Interviewer: What is the target, and where does the binder sit?

Designer: It is a putative ribosome recycling factor from Candidatus Karelsulcia muelleri, possibly just one domain. The site is mostly helical, with hydrophobic side chains among many lysines. Structures and changes in binding are all predictions here, not measurements.

Interviewer: The target sequence is: MKELLINGLKSEIKNKILGFKQKLFKIRIGKINESILDDVTIDLYGKKVQIKTISNISILDARTLLITPWEEKNINIIYKALLKNSILYTPYKTGKVLKLKMAQLTEETRKELIKKINFILEIFKINLRKLRKKTIKKLNKINSLEKDCLKKNKIEIQNLINDCINSMKIISNRKKKEILTI

The starting design, a 71-residue minibinder, is: MTLEEIEEKIEEEMEKNPDDKKFRFILQELFEAMEIFEDDDDIDIETIIELVLKANSDSPELIEFFLELFQ

Structure prediction before any mutation:
Amino acid sequence: MKELLINGLKSEIKNKILGFKQKLFKIRIGKINESILDDVTIDLYGKKVQIKTISNISILDARTLLITPWEEKNINIIYKALLKNSILYTPYKTGKVLKLKMAQLTEETRKELIKKINFILEIFKINLRKLRKKTIKKLNKINSLEKDCLKKNKIEIQNLINDCINSMKIISNRKKKEILTI
Amino acid sequence: MTLEEIEEKIEEEMEKNPDDKKFRFILQELFEAMEIFEDDDDIDIETIIELVLKANSDSPELIEFFLELFQ
Repeated sequence: MKELLINGLKSEIKNKILGFKQKLFKIRIGKINESILDDVTIDLYGKKVQIKTISNISILDARTLLITPWEEKNINIIYKALLKNSILYTPYKTGKVLKLKMAQLTEETRKELIKKINFILEIFKINLRKLRKKTIKKLNKINSLEKDCLKKNKIEIQNLINDCINSMKIISNRKKKEILTI
Repeated sequence: MTLEEIEEKIEEEMEKNPDDKKFRFILQELFEAMEIFEDDDDIDIETIIELVLKANSDSPELIEFFLELFQ
């Protein structure tokens, strides 16, 4: 019973770290290429579809991708998806095509990206603290646990969550350093 | 209002001024928070709004957006 609870927590922590890494990975810096759209999907008739499967993507210049939807009716759906997911890149509708233009990495832009990373970290910290509270509540509801066993398991839960937070801090600092050095 | 309706309103607001990068950045924080808590049954939209407002306490556009949203 309690082992299932702890192992369940460990599994959720792995998923949280993976999710955190994926959110920071979407903050792409550097040379523009077609792979920046690999993570961008739209909901088309109940299916999640990658933009690259429903459009032609080409590099117009060093800072601009050209996105030509195969069907014109999809241009607005793709535009909205790019607006939500493209912090460094601004989409523009130009007739039947979309231009995705990379923002210049000015000192002001770098500060805005650092603020975004800090906000994401704070949100994950809050999410993890709520997970800790939930897990401790479930532990307390397990009948027949001895006081010493209960205390040991609470300390283990706290340590697992704190280690997760520390791992996320390390990951975030690496991303911040990358943003500041390019 | 449902989470889906709020998401739709955020999308509409982003479309009004796509070149307003600062405000779009703030609205993207709402999306990020909503996604992170999507499977969490014991968090509500008011908590998410408080977090974003606390992070962006000097944005009159954000305050106006929420006032319109909940009227």

What happens with R24G, E35P and I36V together?

Designer: That candidate is expected to be a much weaker binder, with no reliable placement on the target. All three lie in the binder's second helix. Originally, R24 hydrogen-bonds to the target's T90 and the backbone of L83 and S86, E35 pairs with target K23, and I36 fills a hydrophobic patch. Glycine and proline also tend to destabilize helices, but no single edit can be blamed.

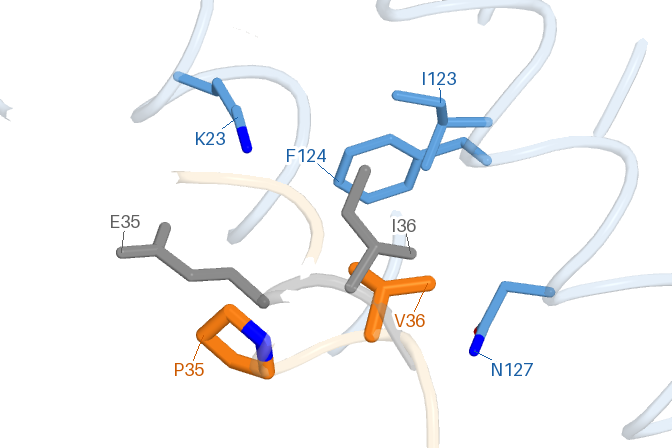
I36V and E35P near target K23, I123, F124 and N127, with old side chains gray, new ones orange and target residues blue. Only one of the repeated predictions is pictured each time, with dashes for its possible hydrogen bonds; the discussion ignores those that don't recur across predictions.

Interviewer: And I36G alone?

Designer: It is strongly disfavored by the calculation, again without a dependable pose. I36 rests against the target's K23, I123, F124 and N127. Glycine probably leaves that patch uncovered and loosens the helix.

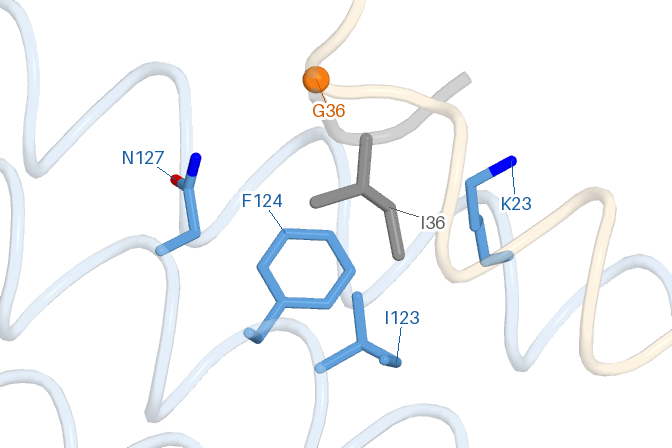
I36G laid onto the earlier design's pose, beside target K23, I123, F124 and N127.

Interviewer: What about its neighbor, F37M?

Designer: The edit is predicted to be neutral, so it is not kept. Methionine retains the ring's contacts with target I123 and I126, though not N127. A flexible hydrophobic side chain apparently suffices.

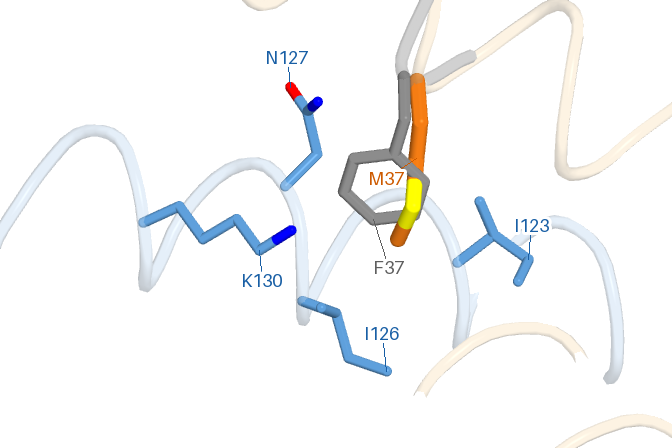
F37M with target I123, I126, N127 and K130.

Interviewer: How do E15Y, R24Y and I36Y fare?

Designer: They underperform badly in silico, and the pose becomes uncertain. Tyrosine cannot reproduce the first-helix salt bridge from E15 to target K80, is unlikely to match R24's hydrogen bonds, and may crowd I36's patch. Their separate costs are unknown.

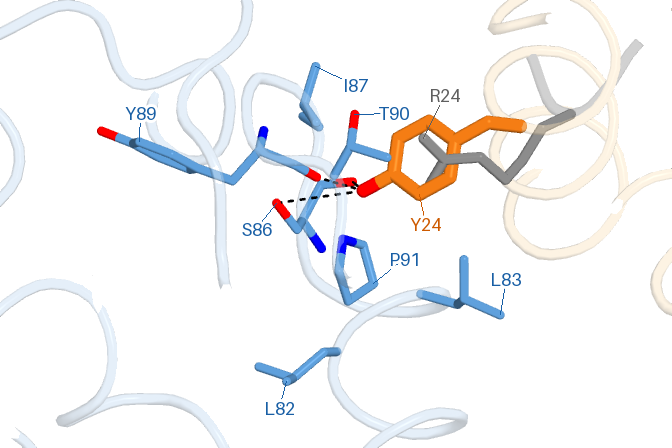
R24Y near target L83, S86 and T90.

Interviewer: What does K21Q do?

Designer: It is predicted to be beneficial and becomes the running best. The second-helix lysine only grazes target T90 and A103, whereas glutamine hydrogen-bonds to the backbone of target I87. Shedding a positive charge near this lysine-rich surface may also help, even as the first helix loses some contacts.

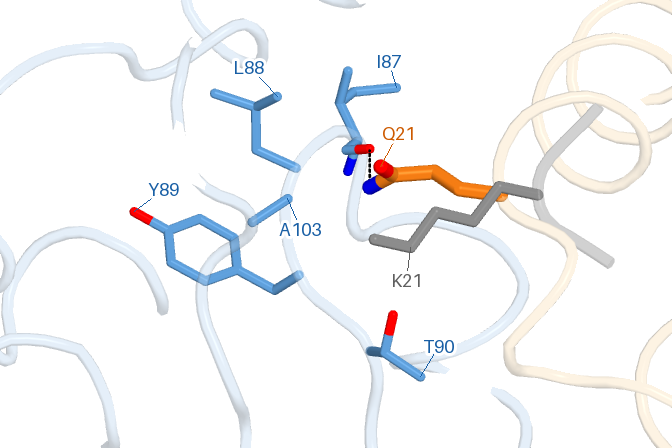
K21Q near target I87, L88, T90 and A103.

Interviewer: Suppose E29M and L51A are added.

Designer: The pair is favored by the calculation, and both carry forward. In the second helix, methionine keeps glutamate's contact with target F119 and adds K115, plausibly a better partner for the aromatic ring. In the third, alanine trades leucine's contacts with target I123 and I126 for F119. Either edit could be responsible, and the gain comes despite Q21 losing its hydrogen bond.

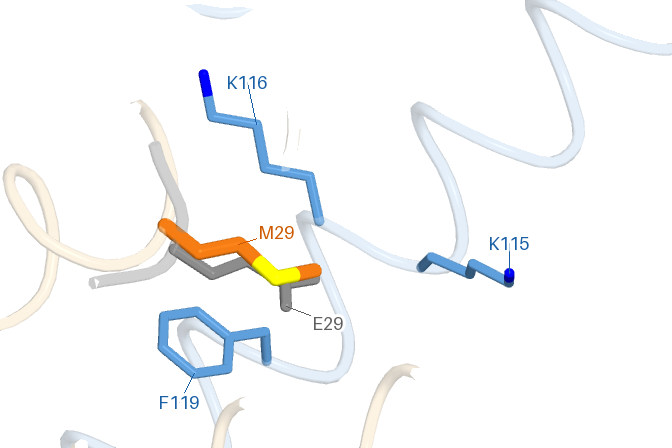
E29M with target K115, K116 and F119.

Interviewer: And F31L with A51V?

Designer: This candidate is expected to be a weaker binder than the running best. In the second helix, leucine lies against target K84, as phenylalanine does. Valine leaves target F119 and recovers I123 and I126, so reaching those isoleucines does not guarantee improvement. The contacts don't reveal which edit costs more.

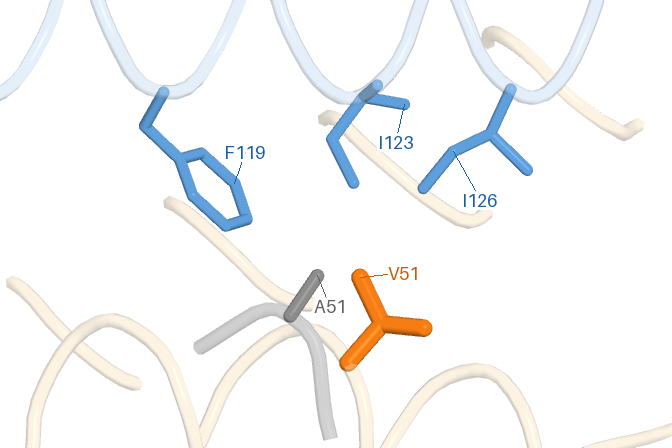
A51V with target F119, I123 and I126.

Interviewer: What comes of E11K and N56T?

Designer: Together they are predicted to be deleterious. In the first helix, a salt bridge to target K80 gives way to two nearby positive charges, a plausible penalty. Loop residue 56 loses its faint contact with target K115, and the binder's R24 loses backbone hydrogen bonds. Neither edit is isolated.

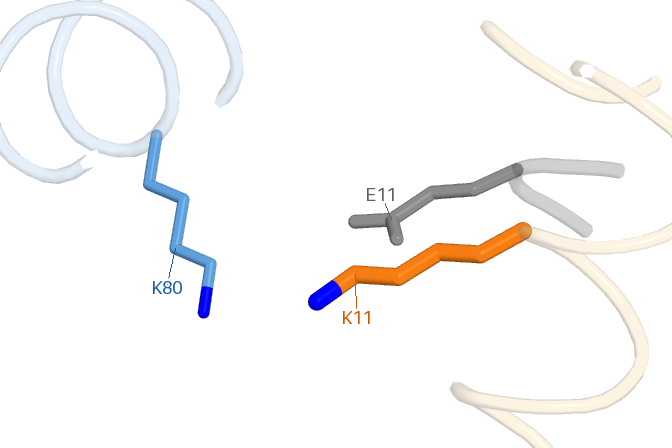
E11K beside target K80.

Interviewer: How about Q21L, F25I and E32D?

Designer: The trio outperforms the running best in silico and replaces it. Along the second helix, L21 now nestles against target L88, a natural hydrophobic pairing. I25 keeps phenylalanine's contacts with target I87 and K116 but gives up E112 and K115. The shorter D32 still forms salt bridges to target K23 and K116. The credit belongs to the set.

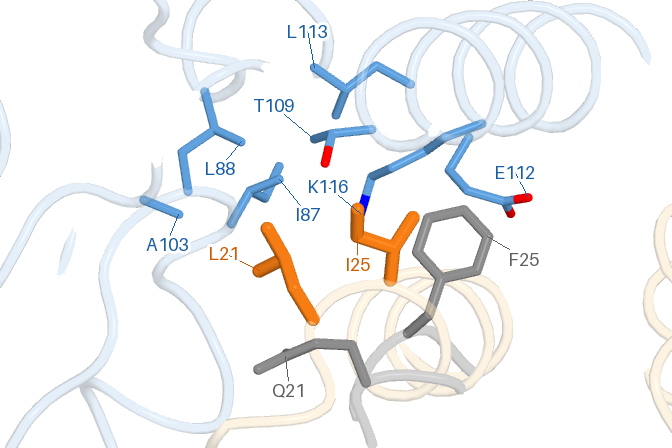
F25I and Q21L near target I87, L88, E112 and K116.

Interviewer: What of K22V, F31L and A55E?

Designer: The calculation disfavors them. In the second helix, V22 touches target E108 and E112 but cannot keep lysine's salt bridge to E112, while L31 stays against target K84. In the third, E55 presses a charged side chain against target F119, which alanine only brushes. Both charge changes could hurt.

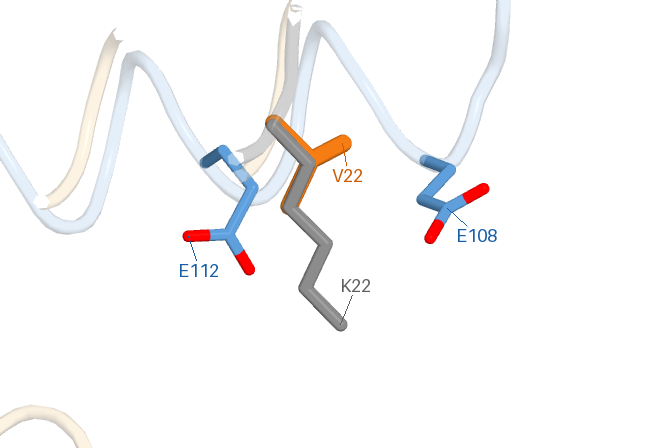
K22V with target E108 and E112.

Interviewer: Does D19Q change anything?

Designer: It is expected to bind about as well, and is not adopted. This loop aspartate hydrogen-bonds to target Y92, which glutamine scarcely reaches, suggesting that the bond contributes little.

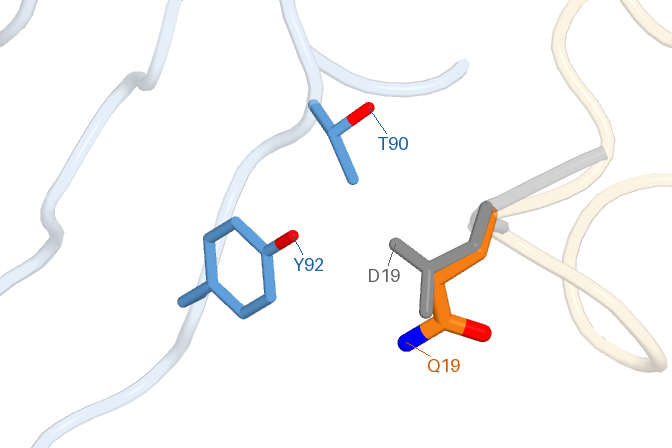
D19Q near target T90 and Y92.

Interviewer: And A33R?

Designer: That is predicted to be highly deleterious. Alanine tucks against target F119 and I123 from the second helix. Arginine makes no lasting target contact, and binder residues E15 and L21 lose their packing. A long, charged side chain probably cannot fit this close hydrophobic spot.

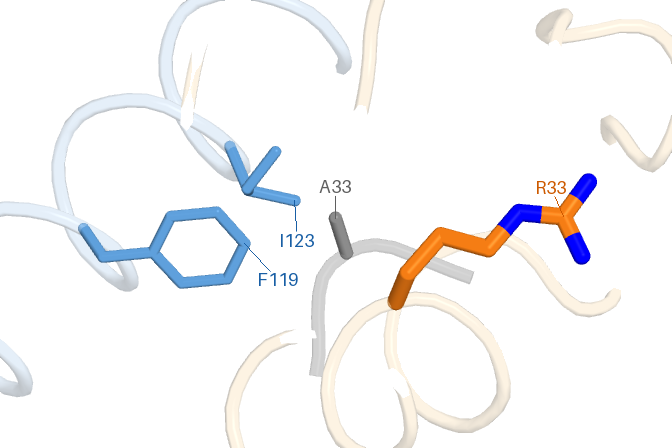
A33R with target F119 and I123.

Interviewer: What happens with Q28S?

Designer: The calculation shows no real preference, so Q28 stays. From the second helix, glutamine hydrogen-bonds to the backbone of target K84 and S86, while serine bonds to target K116 instead. That exchange, with added packing by neighboring residues, may compensate.

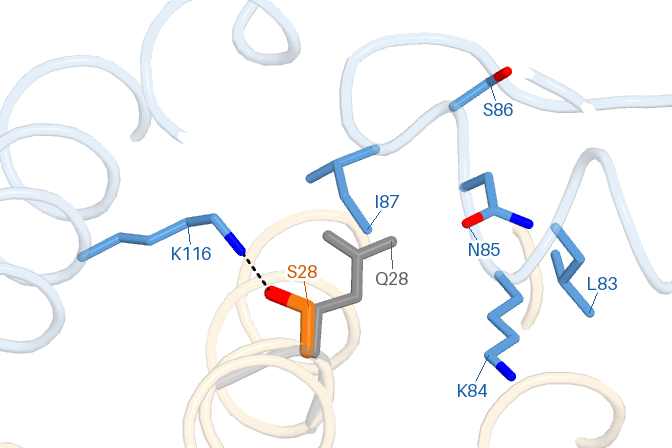
Q28S near target K84, S86 and K116.

Interviewer: What about K22V and A55E without F31L?

Designer: They underperform in silico too, so the drop does not require F31L. The salt bridge to target E112 again disappears, and E55 lies against target K115 and F119. Losing that ion pair may matter, but the two edits remain unseparated.

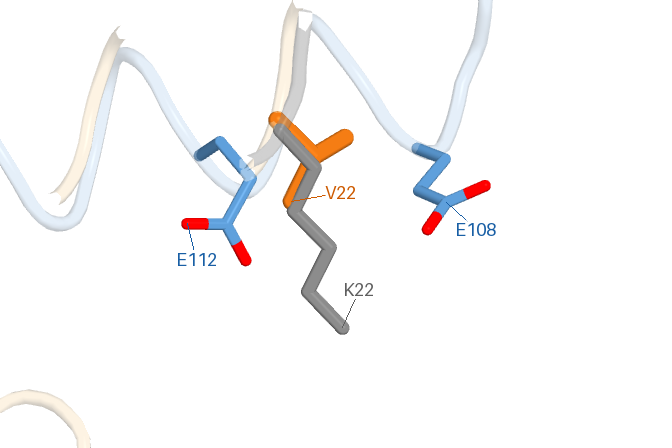
K22V beside target E108 and E112.

Interviewer: And N56Q?

Designer: It is expected to be a far weaker binder. Both side chains only skim target E112 and K115 from their loop, and the binder's A55 actually gains contact with target F119. The contacts do not explain this result.

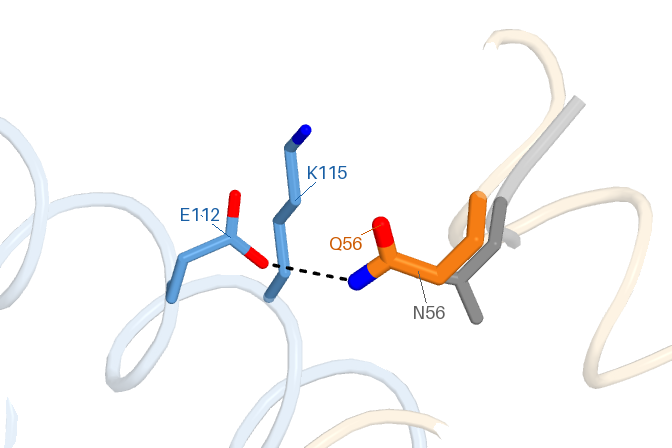
N56Q near target E112 and K115.

Interviewer: Which design comes out on top?

Designer: The one carrying K21L, F25I, E29M, E32D and L51A relative to the start. It has a confidently modelled interface and is predicted to bind much more strongly. Its sequence is: MTLEEIEEKIEEEMEKNPDDLKFRIILQMLFDAMEIFEDDDDIDIETIIEAVLKANSDSPELIEFFLELFQ

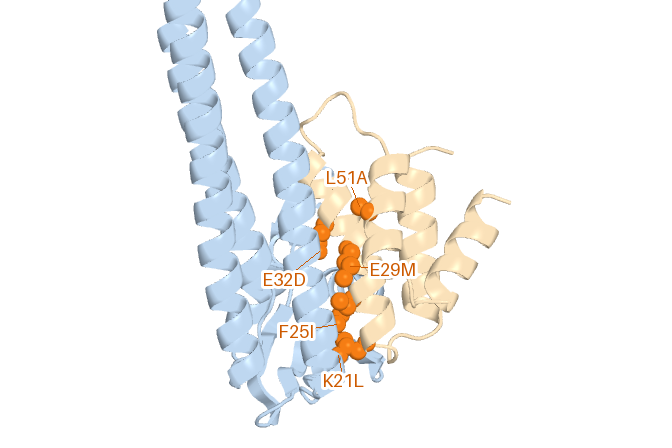
The whole final complex, with the target pale blue, the binder pale orange and side chains that differ from the start as orange spheres.

Interviewer: So what does this target want from a binder?

Designer: The predictions favor a second helix that lays hydrophobic side chains over the target's F119, I123, F124 and I126: small at binder position 33, isoleucine at 36, and phenylalanine or methionine at 37. L21, I25, M29 and a small residue at 51 also feature in the favored combinations.

Around that core, the favored design keeps R24 bonded to the target backbone, acidic residues at 11, 32 and 35 facing target lysines, and K22 paired with target E112. Binder positions 19 and 28 tolerate the polar alternatives tried. The predictions argue against glycine at 36, arginine at 33 and glutamine at 56, and, less certainly, against disrupting R24, the second helix or those charge pairs.